The target is the MTTase N-terminal domain of RimO, the ribosomal protein uS12 methylthiotransferase of Bacteroides fragilis.

Target sequence: KTIDIITLGCSKNLVDSEQLMRQLEEAGYDVTHDSEKPTGEIAVINTCGFIGDAKEESINMILEFAQEKEEGNLEKLFVMGCLSERYLKELAIEIPQVDKFYGKFNWKGLLQDLGKAYH

Starting nanobody, numbered sequentially along its chain: EVKLVESGGGLVQPGGSLRLSCAASGGAARRRGIGWYRQTPGKQRDLVADIWNDGTINYGDSVKGRFTISRDNTKNTVYLQMNSLKPEDTAVYYCARKYFLNLGGVEIVISYWGQGTQVTVSS

The predicted pose of the binder on its target:
Amino acid sequence: KTIDIITLGCSKNLVDSEQLMRQLEEAGYDVTHDSEKPTGEIAVINTCGFIGDAKEESINMILEFAQEKEEGNLEKLFVMGCLSERYLKELAIEIPQVDKFYGKFNWKGLLQDLGKAYH
Amino acid sequence: EVKLVESGGGLVQPGGSLRLSCAASGGAARRRGIGWYRQTPGKQRDLVADIWNDGTINYGDSVKGRFTISRDNTKNTVYLQMNSLKPEDTAVYYCARKYFLNLGGVEIVISYWGQGTQVTVSS
Repeated sequence: KTIDIITLGCSKNLVDSEQLMRQLEEAGYDVTHDSEKPTGEIAVINTCGFIGDAKEESINMILEFAQEKEEGNLEKLFVMGCLSERYLKELAIEIPQVDKFYGKFNWKGLLQDLGKAYH
Repeated sequence: EVKLVESGGGLVQPGGSLRLSCAASGGAARRRGIGWYRQTPGKQRDLVADIWNDGTINYGDSVKGRFTISRDNTKNTVYLQMNSLKPEDTAVYYCARKYFLNLGGVEIVISYWGQGTQVTVSS
């Protein structure tokens, strides 16, 4: 399975995404970072909501990938990070194409959910 | 990617009619719509009409009664029928995919724009 990791915002998010990518690679996934379009079956967007521009950038990215999922170009879409943590319940209602929203530090839950679905 | 394909612009005489088409694949988000906007040089884009997935339709004041927005779900196409055209309707018309979100009590409208099509109403 190929997983796209999209990292938005600051260098701290990049560090978190790099750690996630390493663990996914160790679990046997092929990982692509910061593709503009889905390249694999699974996408994870690591969002930032710290400032207004980053919030809009994150919302736009979620919507673009949600569109790709609606069109059948993506099997699973996950969203994590600061924006997701802050607006988890609201985003889940507003963008139902996203399979699950995780908090900033709950990427271990993502790994567990992927393990159940694919390993 | 947001896929919007506009067509139907052109030159027409005052009093004439023109139909614009916006082919737009499905959408994300619970609340979504397709809108037509128009812009003349040096001015902001103005809402002409929009249609939302719950069936809600809105028109700009200057086009009410003359323009009709409609949707053909089998073709994933939104139409703007423009009748009784006036020189004042001359503009670049843009199709937009719109998303409406309410996050933390703040209403947000996100728009993705087509390339635009010129409509010119002139003798």

All structures and changes in binding described here come from computation, not measurement.

## Candidate 1

Is the G27->I + R31->N variant predicted to outperform the starting design at binding?

Result: No, it is predicted to underperform by a wide margin. In the binder's CDR1, G27 originally grazes target Q67, E70 and Q97, while R31 forms a salt bridge with target E94. The variant cannot be placed reliably on the target. Isoleucine may strain a loop that needs glycine's flexibility, and asparagine lacks arginine's charge, but this candidate cannot separate the effects.

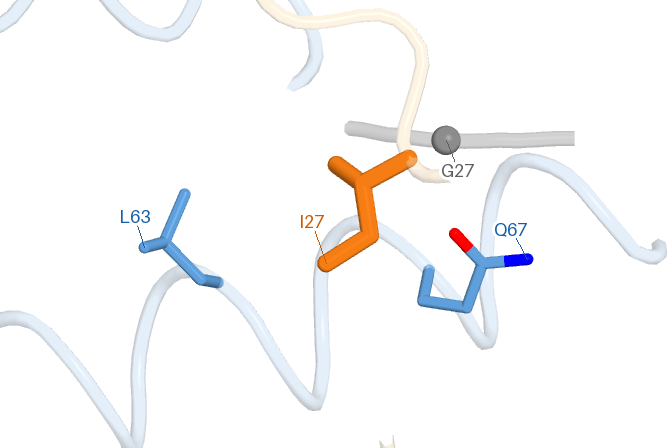
G27->I near target L63 and Q67, with the old residue in gray, the new one in orange and target residues in blue. These views use one predicted model apiece and draw its polar contacts as dashes; the text counts only contacts that most of the models share.

## Candidate 2

Might the Y112->M variant be expected to bind the target more poorly?

Result: Yes, poorer binding is expected. Y112, in the binder's CDR3, hydrogen-bonds to both the side chain and backbone of target N60 and rests against E64. Methionine keeps no stable contact, perhaps because it lacks the ring and hydroxyl. The binder shifts, gaining contacts with target K55, E56 and I59 while losing framework bonds to K37, E68 and E71.

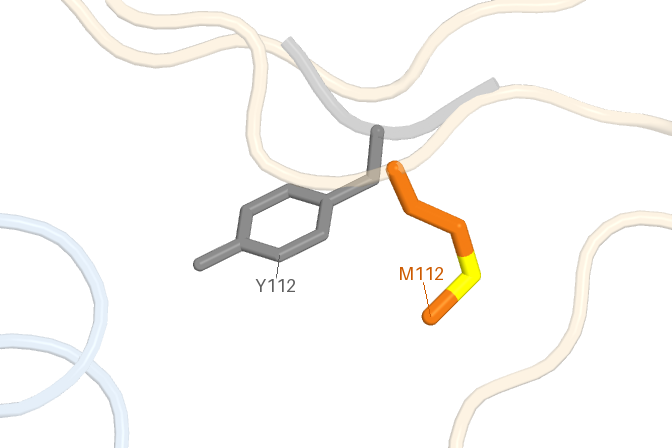
Y112->M, with the old binder laid onto the new pose.

## Candidate 3

Suppose L103->H were introduced into the binder. What would happen to its binding?

Result: It is predicted to weaken greatly. In CDR3, L103 nestles among target I59, Y87, E90 and L91, a mostly hydrophobic patch on the helices. With histidine there, no dependable binding position emerges. A rigid, polar ring probably suits this patch less well than leucine's branched hydrocarbon.

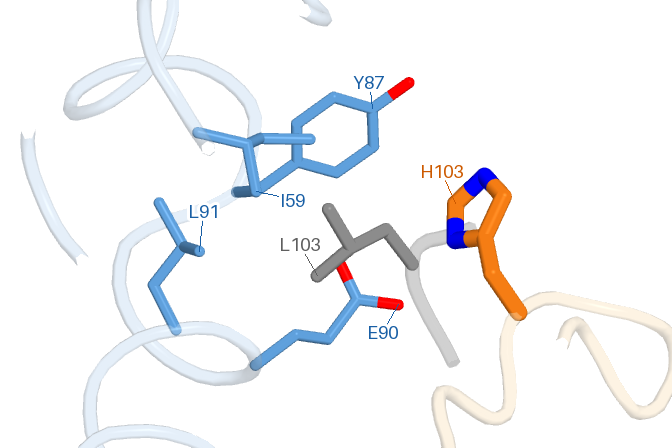
L103->H laid onto the earlier pose, beside target I59, Y87, E90 and L91.

## Candidate 4

Does Y99->G outperform the best design so far in predicted binding?

Result: No, it falls far behind. The binder's Y99, in CDR3, does two jobs: it lies against target L63 and hydrogen-bonds to Q67. Glycine has no side chain for either, and the variant's placement is uncertain. The added backbone flexibility may also loosen the loop.

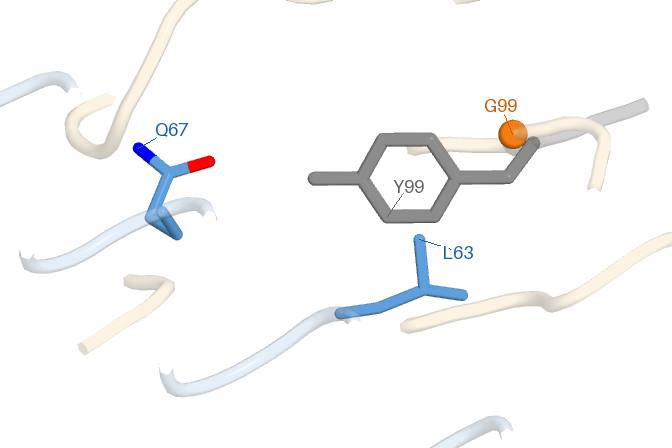
Y99->G laid onto the earlier pose, beside target L63 and Q67.

## Candidate 5

Might R31->N alone be expected to weaken binding?

Result: Yes, weaker binding is expected. Neutral asparagine only brushes target E94, where arginine makes a salt bridge, and binder L101 and N102 also lose their hold on E94. The positive charge therefore seems to steady several neighboring contacts. The setback is smaller than in candidate 1, suggesting that G27->I adds harm there.

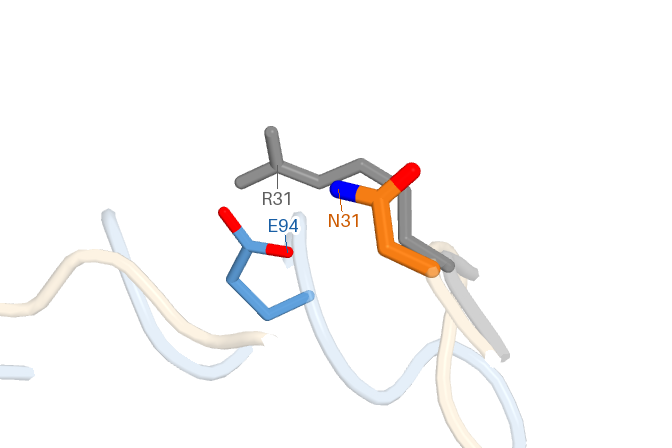
R31->N beside target E94.

## Candidate 6

Suppose the binder carried R30->Y + Y112->L. How would its binding respond?

Result: It would likely weaken sharply, and the prediction yields no trustworthy complex. R30 in CDR1 normally presses against target I93 and E94, holding E94 through both a salt bridge and a hydrogen bond between backbones. Tyrosine removes the charge, while leucine at binder position 112 cannot reproduce the side-chain hydrogen bonds to target N60. Either loss could matter.

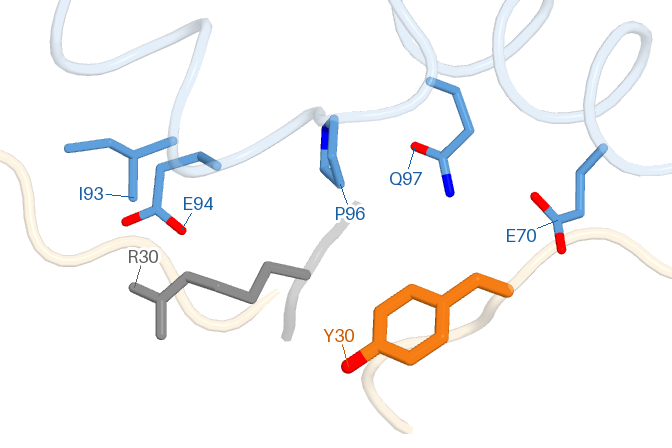
R30->Y laid onto the earlier pose, near target E70, I93, E94, P96 and Q97.

## Candidate 7

Is R30->K + L103->H predicted to bind better than the best design so far?

Result: No, it is predicted to bind far worse, with no reliable placement. Lysine preserves the positive charge facing target E94, though with a different reach and shape. Histidine again replaces the leucine at the hydrophobic patch. Since L103->H alone is very damaging, this pair says little about whether lysine is tolerated.

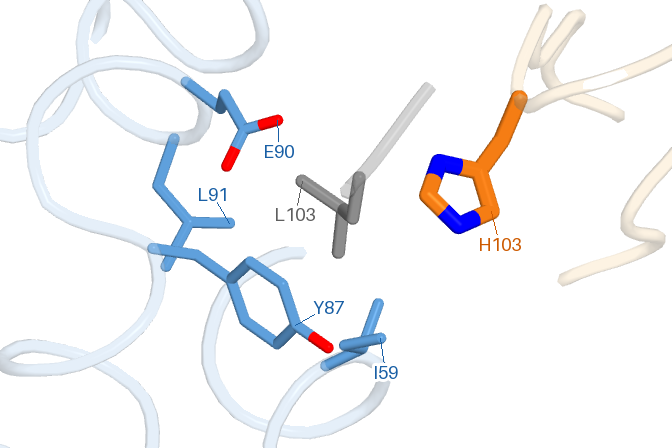
L103->H overlaid on the earlier pose, with target I59, Y87, E90 and L91.

## Candidate 8

Should poorer binding be expected from R31->N + F100->R?

Result: Yes, predicted binding declines. Binder N31 trades the salt bridge for a hydrogen bond to the backbone of target E94. In CDR3, R100 only skims E94, as phenylalanine does. Binder R32 gains a salt bridge with target E70, but A28, A29 and R30 lose contacts with target A66, Q97 and E94, respectively. The added arginine apparently cannot make up for the one removed.

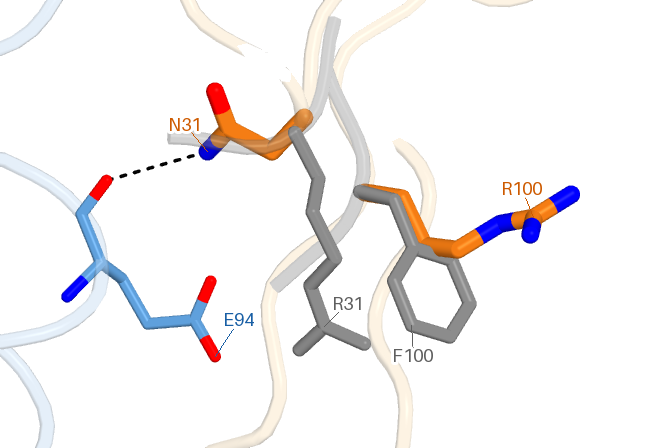
R31->N + F100->R around target E94.

## Candidate 9

If A29->Y were introduced, what would happen to binding?

Result: A large drop is predicted. A29 in CDR1 uses its backbone to hydrogen-bond to target Q97, and the tyrosine variant finds no convincing position on the target. Although tyrosine has the same backbone groups, its bulk may keep the loop from sitting close enough.

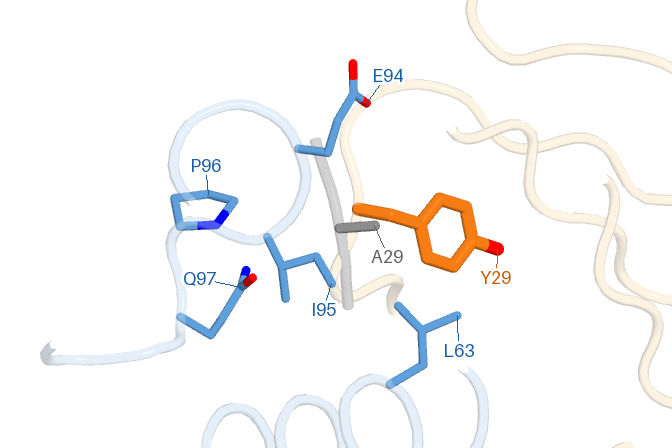
A29->Y near target L63, E94, I95, P96 and Q97.

## Candidate 10

Does F100->L outperform the best design so far in modelled binding?

Result: Yes, it comes out ahead and is carried forward. Both phenylalanine and the smaller leucine make only glancing contact with target E94 from CDR3. Meanwhile, binder L101 loses its packing against target I95, and L103 against target E90. These contacts do not explain the gain, though leucine might fit better within the loop itself.

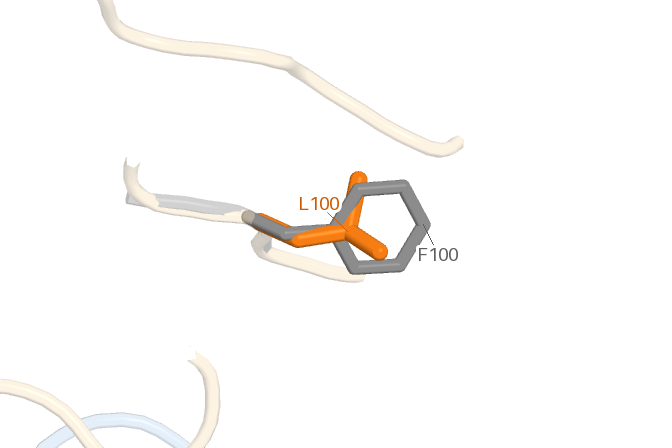
F100->L in the binder.

## Candidate 11

Might adding I108->T + I110->Y be expected to make binding poorer?

Result: No; better binding is expected, and both CDR3 replacements are kept. Position 108 has no lasting target contact before or after. At 110, isoleucine touches only target L63, whereas tyrosine spans E56, I59 and L63 and hydrogen-bonds to E56. Elsewhere, binder V2 and R97 settle against target Q67, while binder S25 loses its hydrogen bonds. A ring with a polar tip plausibly suits this mixed hydrophobic and acidic surface, but the pair alone cannot assign credit.

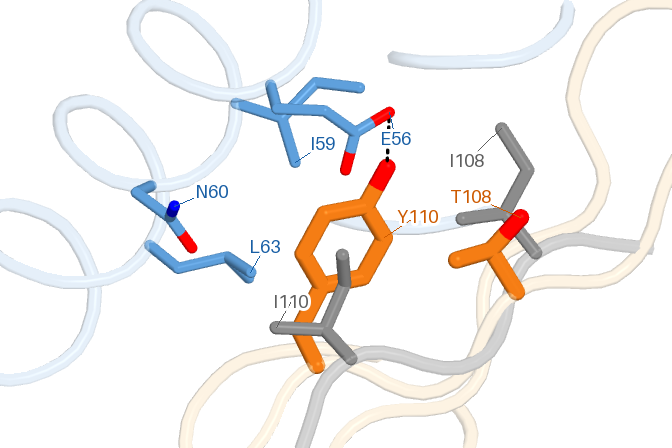
I108->T + I110->Y, with target E56, I59, N60 and L63.

## Candidate 12

Suppose R32->T were added next. What would happen to binding?

Result: It is predicted to improve, so this replacement joins the best design so far. Neither residue at this CDR1 position steadily touches the target here. Nearby, binder S25 and G26 gain hydrogen bonds to target E71 and Q67, and A28 meets target Q97, although binder E1, V2 and L101 lose contacts. The benefit may be indirect, through the way CDR1 sits.

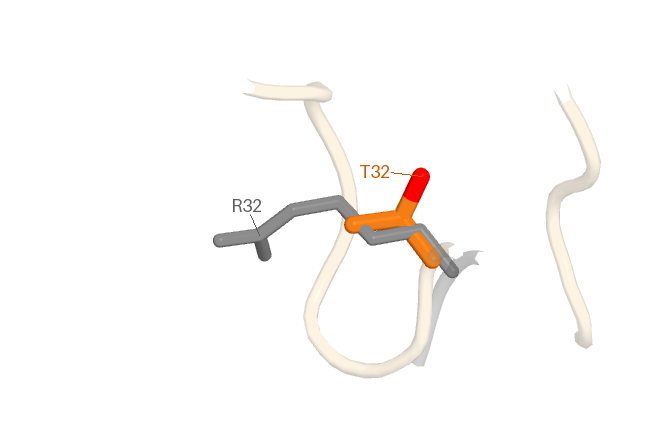
R32->T in the binder.

## Candidate 13

Is A29->L + N102->D predicted to outperform the best design so far?

Result: No, its predicted binding is much worse. Binder L29 packs against target L63 and I95 but lacks alanine's backbone bond to Q97, and binder L101 loses contact with I95. In CDR3, D102 retains the backbone bond to target E94 while bringing a negative charge near that glutamate. Crowding, as suspected for A29->Y, and repulsion are both possible causes.

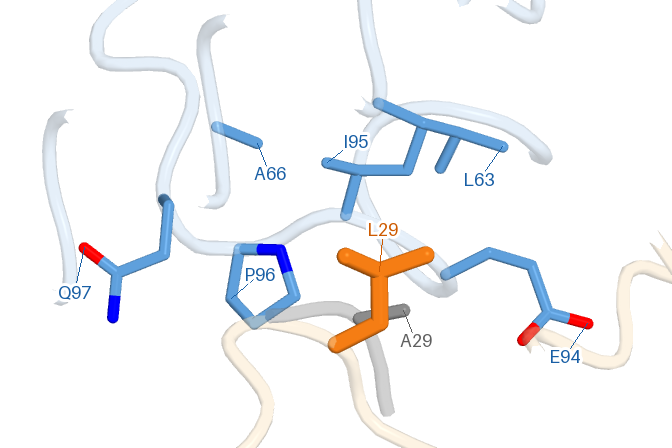
A29->L among target L63, A66, E94, I95, P96 and Q97.

## Candidate 14

Might Y110->I, which restores the starting residue, be expected to weaken binding?

Result: Yes, much poorer binding is expected. Isoleucine here maintains none of tyrosine's contacts with target E56, I59 and L63. Binder A29, R97 and L101 also lose contacts, despite gains at V2, S25 and L103. Because binder T108 stays in place, this comparison isolates the value of tyrosine at 110.

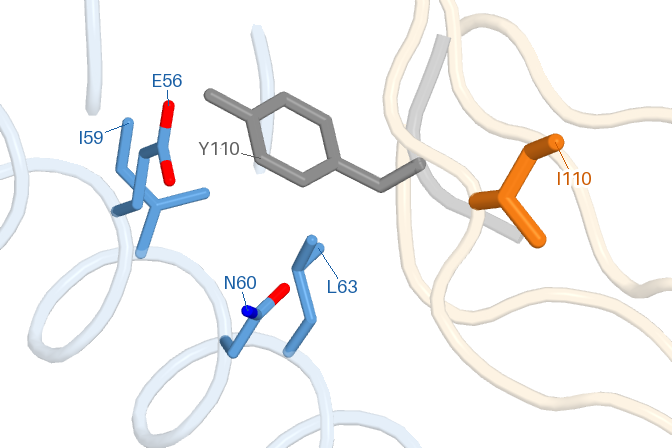
Y110->I facing target E56, I59, N60 and L63.

## Candidate 15

Suppose N102->T were introduced. How would binding change?

Result: Little change is predicted, and the replacement is not kept. Threonine makes the same backbone hydrogen bond to target E94 as asparagine, which may explain why either neutral, polar side chain serves. Framework residue E1 gains a salt bridge with target K37 and a backbone bond to E68, without evident benefit.

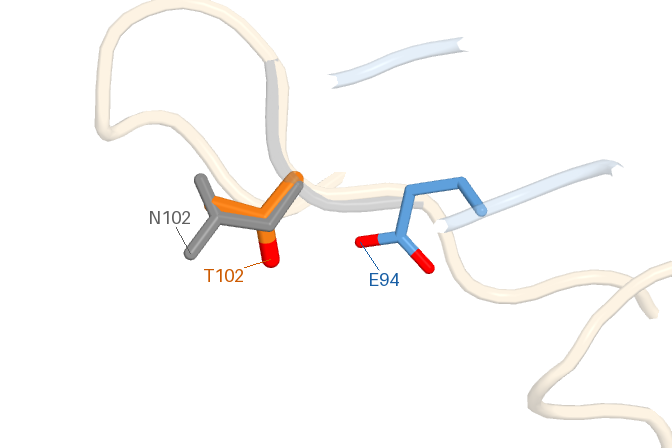
N102->T beside target E94.

## Candidate 16

Does Y110->R beat the best design so far in predicted binding?

Result: No, it underperforms. Arginine forms a salt bridge with target E56 and still lies along I59 and L63, but binder A29 and L101 lose their contacts with target Q97 and I95. The penalty is smaller than with isoleucine. Reaching E56 thus seems useful, while a flat ring may cover this surface better than a flexible, charged chain.

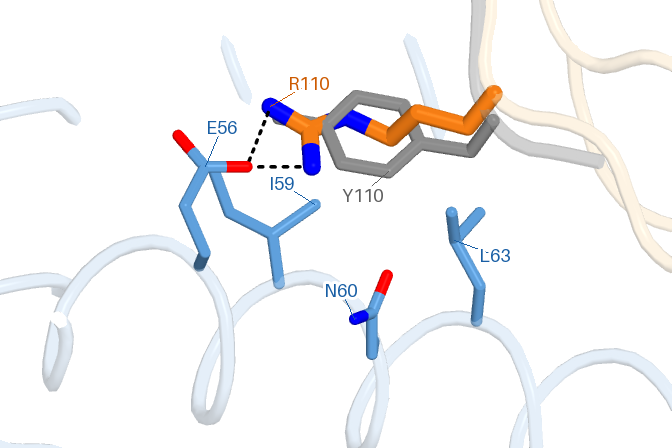
Y110->R facing target E56, I59, N60 and L63.

## Candidate 17

Might the R97->N + Y112->F variant be expected to bind more poorly?

Result: Yes, far poorer binding is expected. In CDR3, the shorter N97 loses arginine's packing against target Q67. F112 rests on target N60, L63 and E64 but, lacking a hydroxyl, gives up the hydrogen bonds to N60. Binder A28 also loses its grip on target A66 and Q67. Extra packing apparently cannot offset these losses, though neither replacement can be blamed alone.

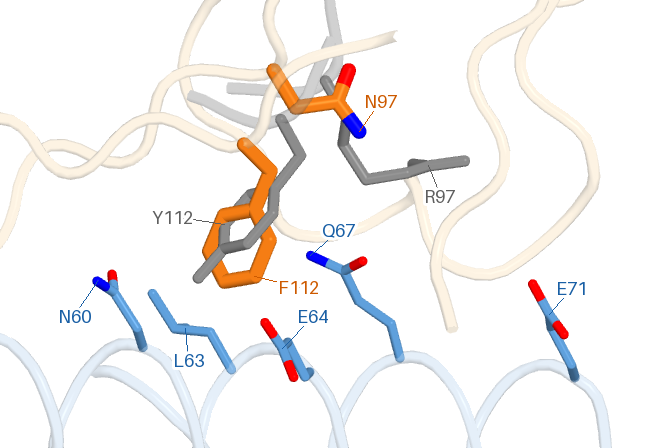
R97->N + Y112->F, with target N60, L63, E64, Q67 and E71.

## What the target favors

The best design overall is candidate 12, which carries R32->T + F100->L + I108->T + I110->Y and is predicted to bind far better than the start, with a confidently modelled interface.

Final sequence: EVKLVESGGGLVQPGGSLRLSCAASGGAARRTGIGWYRQTPGKQRDLVADIWNDGTINYGDSVKGRFTISRDNTKNTVYLQMNSLKPEDTAVYYCARKYLLNLGGVETVYSYWGQGTQVTVSS

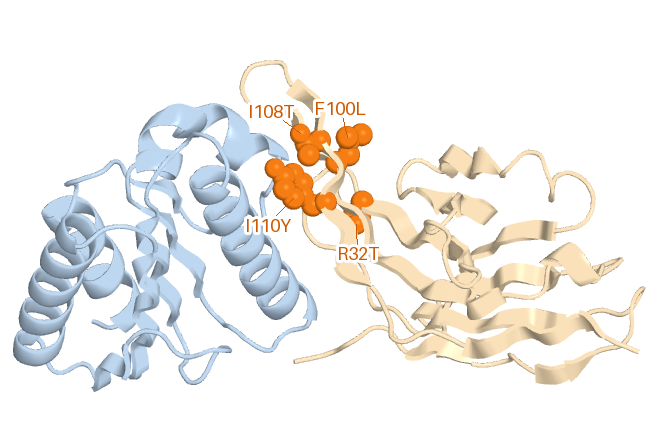
The final complex, with the target in pale blue, the binder in pale orange and side chains that differ from the start as orange spheres.

The predictions favor a CDR3 that combines hydrophobic packing with hydrogen bonds along the target's helices. Tyrosine does both at binder position 99, facing target L63 and Q67, and at 110, facing E56, I59 and L63. Binder Y112 supplies hydrogen bonds to target N60, and leucine at 103 fits the patch around target I59, Y87 and L91.

In CDR1, they favor positive charge toward target E94, supplied by R30 and R31, with the clearer evidence for R31. Small residues at binder positions 26 to 29 appear to let the backbone bond to target Q67 and Q97. Away from close contact, threonine is preferred to arginine at 32, and leucine to phenylalanine at 100, while 102 accepts asparagine or threonine. The separate contribution of T108 is unknown.

The predictions argue against bulk at binder position 29, losing the charge at 31, histidine at 103, and replacing the interface tyrosines with side chains that cannot match their shape and hydrogen bonding.